Engineer: The target is an ArsR family transcriptional regulator from Desulfovibrionales: MKTKPLKTRIVEVFKNGELLNARAIHEIVMYDYPSENYCCIKTIEDHLKSLKAVGILNEEGSYIDDDGKLVSTYRISEYGLDKLHKAS

The starting antibody Fv is: VH: QVQLVQSGAEVKKPGASVKVSCKASGYSLDGISIHWVRQAPGQGLEWMGYIKMLVDVIKYAQNFQDRVTMTRDTSISTAYMELSRLRSDDTAVYYCARRDLLRNINGMDYWGQGTTVTVSS VL: DIVMSQSPSSLSASVGDRVTITCKSSQSLYDSSLGKNRLAWYQQKPGKSPKLLIYWASRLDSGVPDRFSGSGSGTDFTLTISSLQPEDFATYYCQQSRSLLTFGQGTKLEIK

How does it sit?

Analyst: All structures and binding effects here are predictions from modelled interfaces, not measurements. Numbering runs sequentially along each chain, without an antibody scheme.

Heavy-chain V55 and L101 meet at target I28, while light-chain S97 and L100 engage target Y31. Salt bridges surround them: heavy-chain R99 and light-chain R38 share target E27, and other pairs involve target K15, D32, E36, D66 and D67.

Engineer: What does heavy-chain R99S + light-chain L34K do?

Analyst: The pair is predicted to be tolerated, without gain, so the start remains the incumbent. Serine loses the salt bridge to target E27, but lysine supplies another and hydrogen-bonds to target H26. The changes may offset each other.

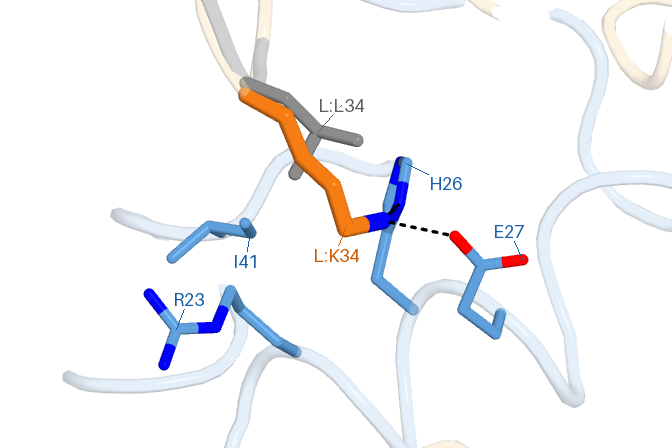
Light-chain L34K beside target R23, H26, E27 and I41, with the old side chain gray, the new one orange and target residues blue. Each close-up shows one of several predicted models, with close polar atoms joined by dashes; the text counts only contacts that most of the models share.

Engineer: And heavy-chain D30K + L101S?

Analyst: That is expected to hurt and is dropped. Lysine gives up target E18 and L19 and approaches the positive target R75. Serine keeps target A24 but loses E27 and I28. Repulsion, lost packing or both could be responsible.

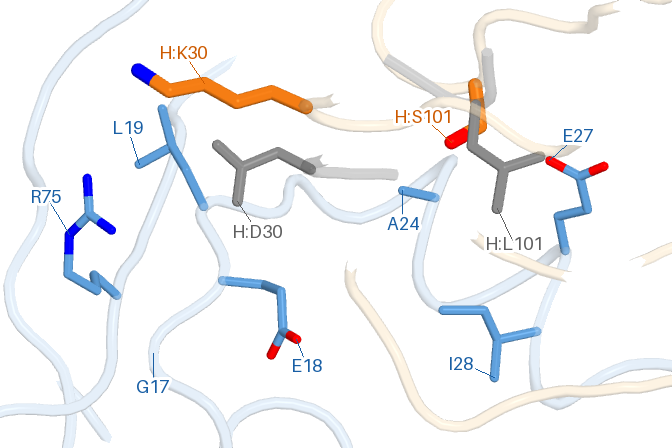
Heavy-chain D30K + L101S with target E18, L19, A24, E27, I28 and R75.

Engineer: What about heavy-chain R99Q alone?

Analyst: It scores above the start and becomes the incumbent. Glutamine only grazes target E27, where arginine forms a salt bridge, and heavy-chain Y50 settles against target Y31. Perhaps light-chain R38 is partner enough for that glutamate, but the contacts offer no clear explanation.

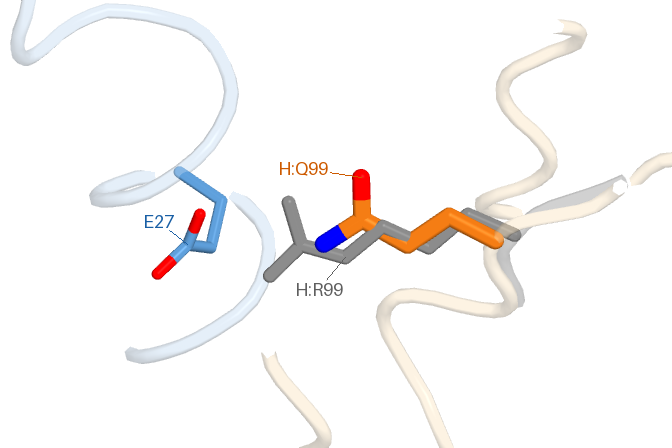
Heavy-chain R99Q beside target E27.

Engineer: How does heavy-chain L54G + light-chain L101F fare?

Analyst: The predicted effect is positive, and both carry forward. Glycine replaces packing against target E18 with a hydrogen bond from its backbone. Phenylalanine rests against target Y31, which leucine hardly reaches. Either a closer loop approach or the aromatic contact could help.

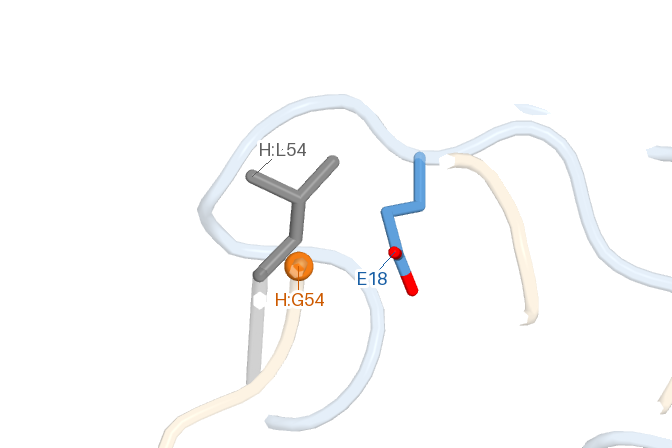
Heavy-chain L54G next to target E18.

Engineer: What happens with heavy-chain I105Y + light-chain S33Q?

Analyst: This round scores below the incumbent, which stays. Tyrosine merely brushes target D66 from a previously unengaged position. Glutamine adds a hydrogen bond to the backbone of target E36, but light-chain S32 loses its bond to that residue, possibly a poor exchange.

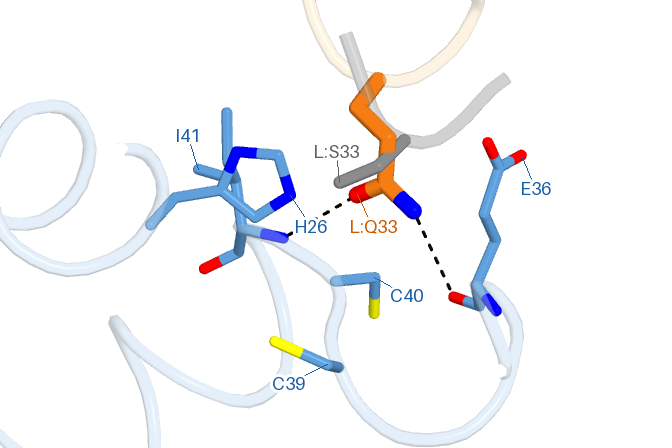
Light-chain S33Q among target H26, E36, C40 and I41.

Engineer: And heavy-chain G54F + light-chain S33R?

Analyst: The pair is predicted to be damaging and is discarded. Phenylalanine restores packing on target E18 at the expense of the backbone bond. Arginine spreads across target H26, M30, E36, C39 and C40 but loses serine's bond to the target I41 backbone. Broader contact may not repay those bonds.

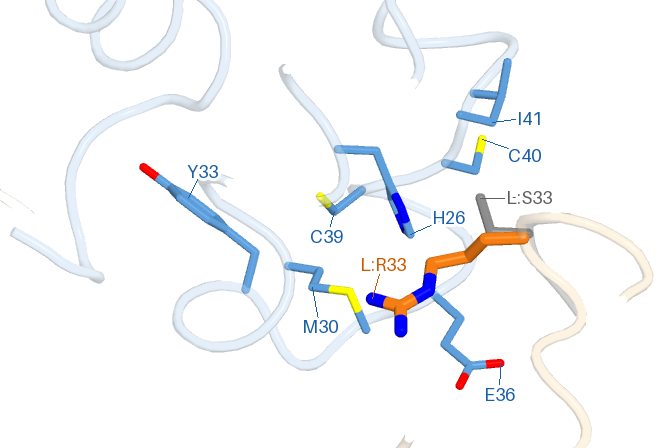
Light-chain S33R with target H26, M30, E36, C39, C40 and I41.

Engineer: What does light-chain L100T give?

Analyst: The predicted effect is negative, so leucine stays. Threonine bonds to target Y31 through its backbone but no longer packs against it, and light-chain S33 loses its bond to target I41. The aromatic ring seems to prefer the larger, nonpolar neighbor.

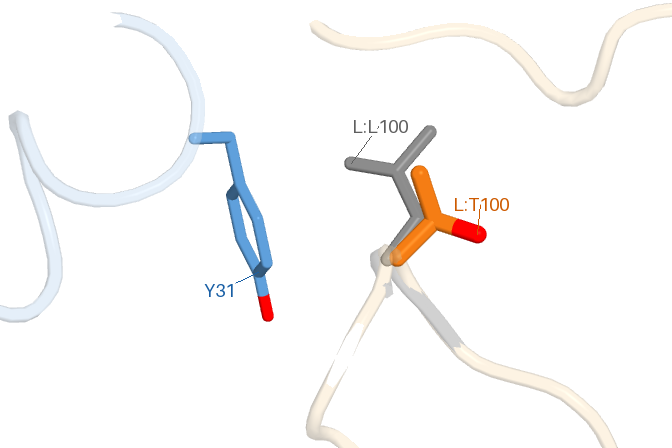
Light-chain L100T beside target Y31.

Engineer: How about heavy-chain D30L + light-chain F101L?

Analyst: It scores below the incumbent, and neither is kept. Heavy-chain L30 removes a negative charge near target E18 but loses target L19. The light-chain reversion gives up phenylalanine's packing on target Y31. Either loss might outweigh the charge relief.

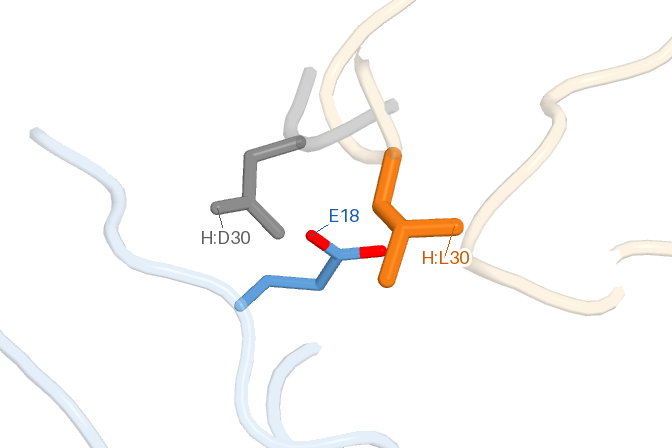
Heavy-chain D30L near target E18, with the old binder laid onto the new pose.

Engineer: What about light-chain S97L?

Analyst: It is expected to hurt badly, and serine is retained. The backbone hydrogen bond to target Y31 disappears, and leucine finds no lasting contact. Heavy-chain Y50 also leaves target Y31, and heavy-chain K59 loses its salt bridge to target D32. The added bulk probably unsettles this whole region.

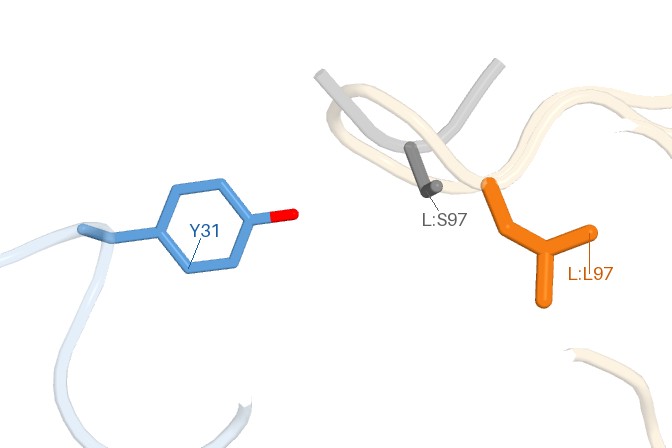
Light-chain S97L with target Y31.

Engineer: And heavy-chain K52H?

Analyst: This substitution is predicted to be advantageous and joins the incumbent. Both residues lie against target I28, but now heavy-chain V55 reaches target E18 and heavy-chain D56 hydrogen-bonds to target N16, while some packing elsewhere lapses. A compact, mostly neutral ring may suit this nonpolar spot better than lysine.

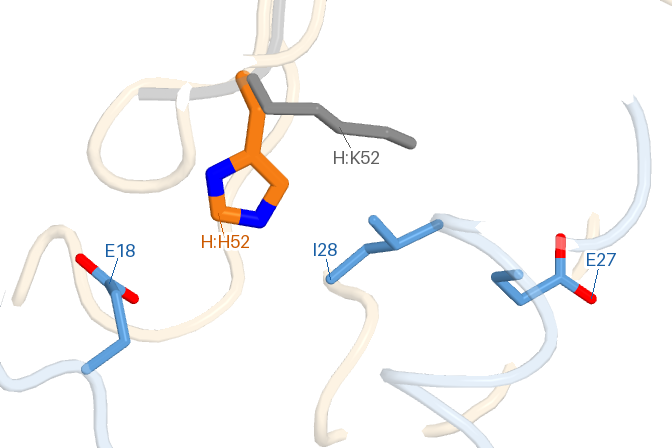
Heavy-chain K52H with target E18, E27 and I28.

Engineer: What comes of heavy-chain D30N + light-chain L34Y?

Analyst: The pair is expected to help, and both are adopted. Asparagine removes the like charge near target E18, packs against target L19 and bonds to its backbone. Tyrosine preserves leucine's contacts with target R23, H26 and I41 and adds a hydrogen bond to H26. Heavy-chain Q99 also gains a bond to target E27. Either substitution could account for the benefit.

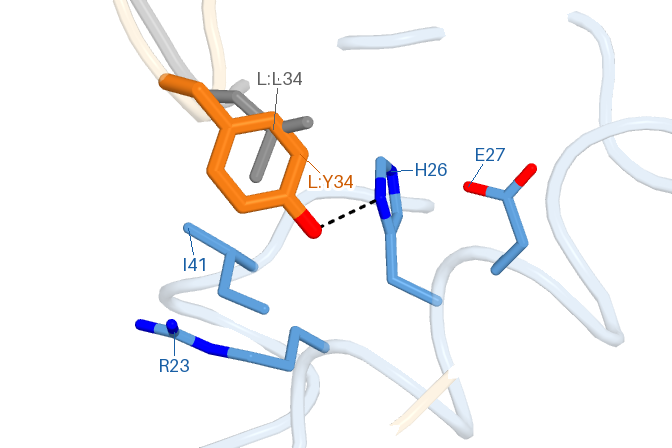
Light-chain L34Y among target R23, H26, E27 and I41.

Engineer: How does light-chain R38Q + S97R compare?

Analyst: It scores below the incumbent and is set aside. The salt bridge to target E27 moves to the new arginine, which keeps the backbone bond to target Y31. However, glutamine scarcely meets target M30, and heavy-chain Q99 loses its bond to target E27. Relocating the charge apparently does not replace the original arrangement.

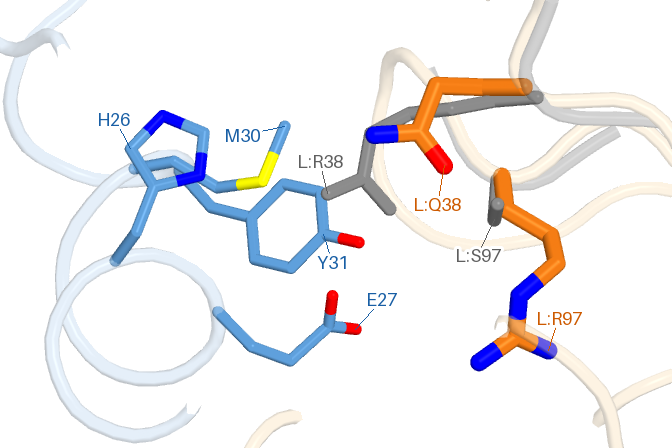
Light-chain R38Q + S97R with target H26, E27, M30 and Y31.

Engineer: And heavy-chain G54N + L101P?

Analyst: The predicted effect is negative, leaving the incumbent in place. Asparagine keeps the backbone bond to target N16 and adds contact with target E18. Proline retains target A24 and E27 but misses I28, and it may also constrain the loop. This round cannot separate their effects.

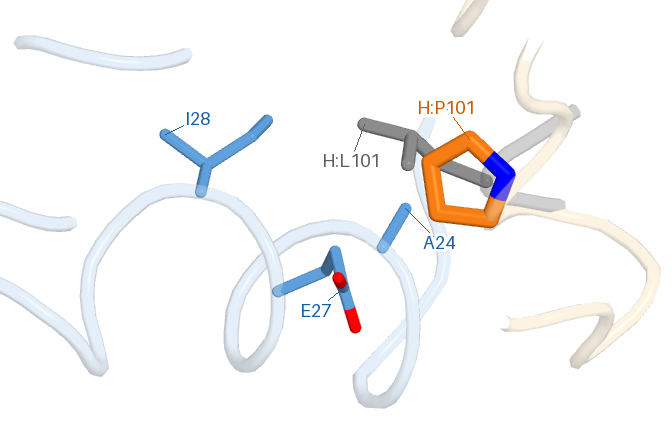
Heavy-chain L101P beside target A24, E27 and I28.

Engineer: What does light-chain D31Y do?

Analyst: It is predicted to be tolerated, scoring about level, and is not carried forward. Tyrosine removes the like charge near target E36, lies against target H26, M30 and E36, and hydrogen-bonds to H26. These attractive contacts leave the lack of gain unexplained.

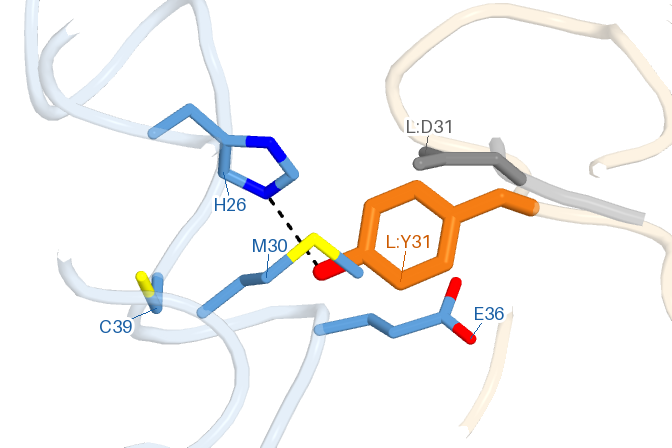
Light-chain D31Y among target H26, M30, E36 and C39.

Engineer: What about heavy-chain L101N + light-chain S33Y?

Analyst: That is predicted to be damaging, so the incumbent stands. Asparagine loses target I28. Tyrosine touches target H26, C40, I41 and I44 but forfeits the bond to the I41 backbone, while light-chain Y34 loses its bond to target H26 and its packing on I41. Lost nonpolar contact and crowding are both plausible causes.

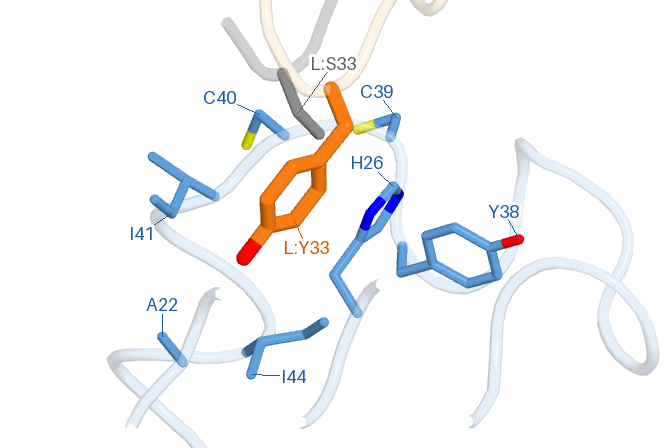
Light-chain S33Y with target H26, C40, I41 and I44.

Engineer: Which design is best overall?

Analyst: The one with heavy-chain D30N + K52H + L54G + R99Q and light-chain L34Y + L101F. It scores far above the start, and its interface is confidently predicted. Its sequence is: VH: QVQLVQSGAEVKKPGASVKVSCKASGYSLNGISIHWVRQAPGQGLEWMGYIHMGVDVIKYAQNFQDRVTMTRDTSISTAYMELSRLRSDDTAVYYCARQDLLRNINGMDYWGQGTTVTVSS VL: DIVMSQSPSSLSASVGDRVTITCKSSQSLYDSSYGKNRLAWYQQKPGKSPKLLIYWASRLDSGVPDRFSGSGSGTDFTLTISSLQPEDFATYYCQQSRSLFTFGQGTKLEIK

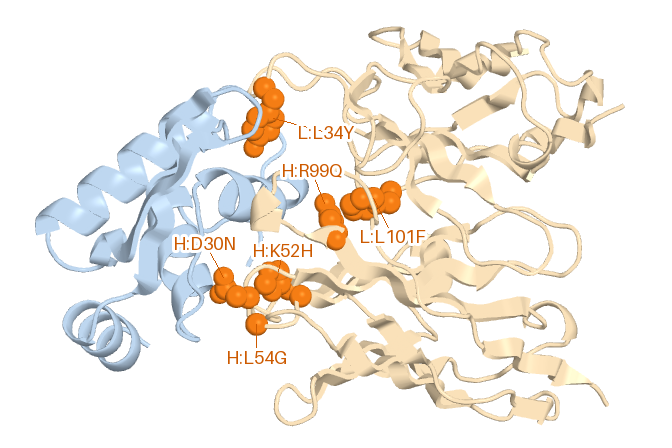
The whole final complex, with the target pale blue, the binder pale orange and side chains that differ from the start as orange spheres.

Engineer: What does this target want from a binder?

Analyst: The predictions favor nonpolar cover on target I28 and Y31. Heavy-chain H52, V55 and L101 serve the first. Light-chain L100 and F101 serve the second, alongside a small S97 that bonds through its backbone. At target E27, they favor light-chain R38 with a neutral glutamine at heavy-chain 99.

Less certainly, because the evidence comes from paired substitutions, they favor neutral, polar N30 and tiny G54 on the heavy chain near target E18, and a small S33 beside a hydrogen-bonding aromatic Y34 on the light chain.

They disfavor bulk at light-chain 97 and a smaller polar residue at light-chain 100. Every pair that enlarges light-chain S33 or heavy-chain G54, or replaces heavy-chain L101, also scores lower, even where new contacts appear.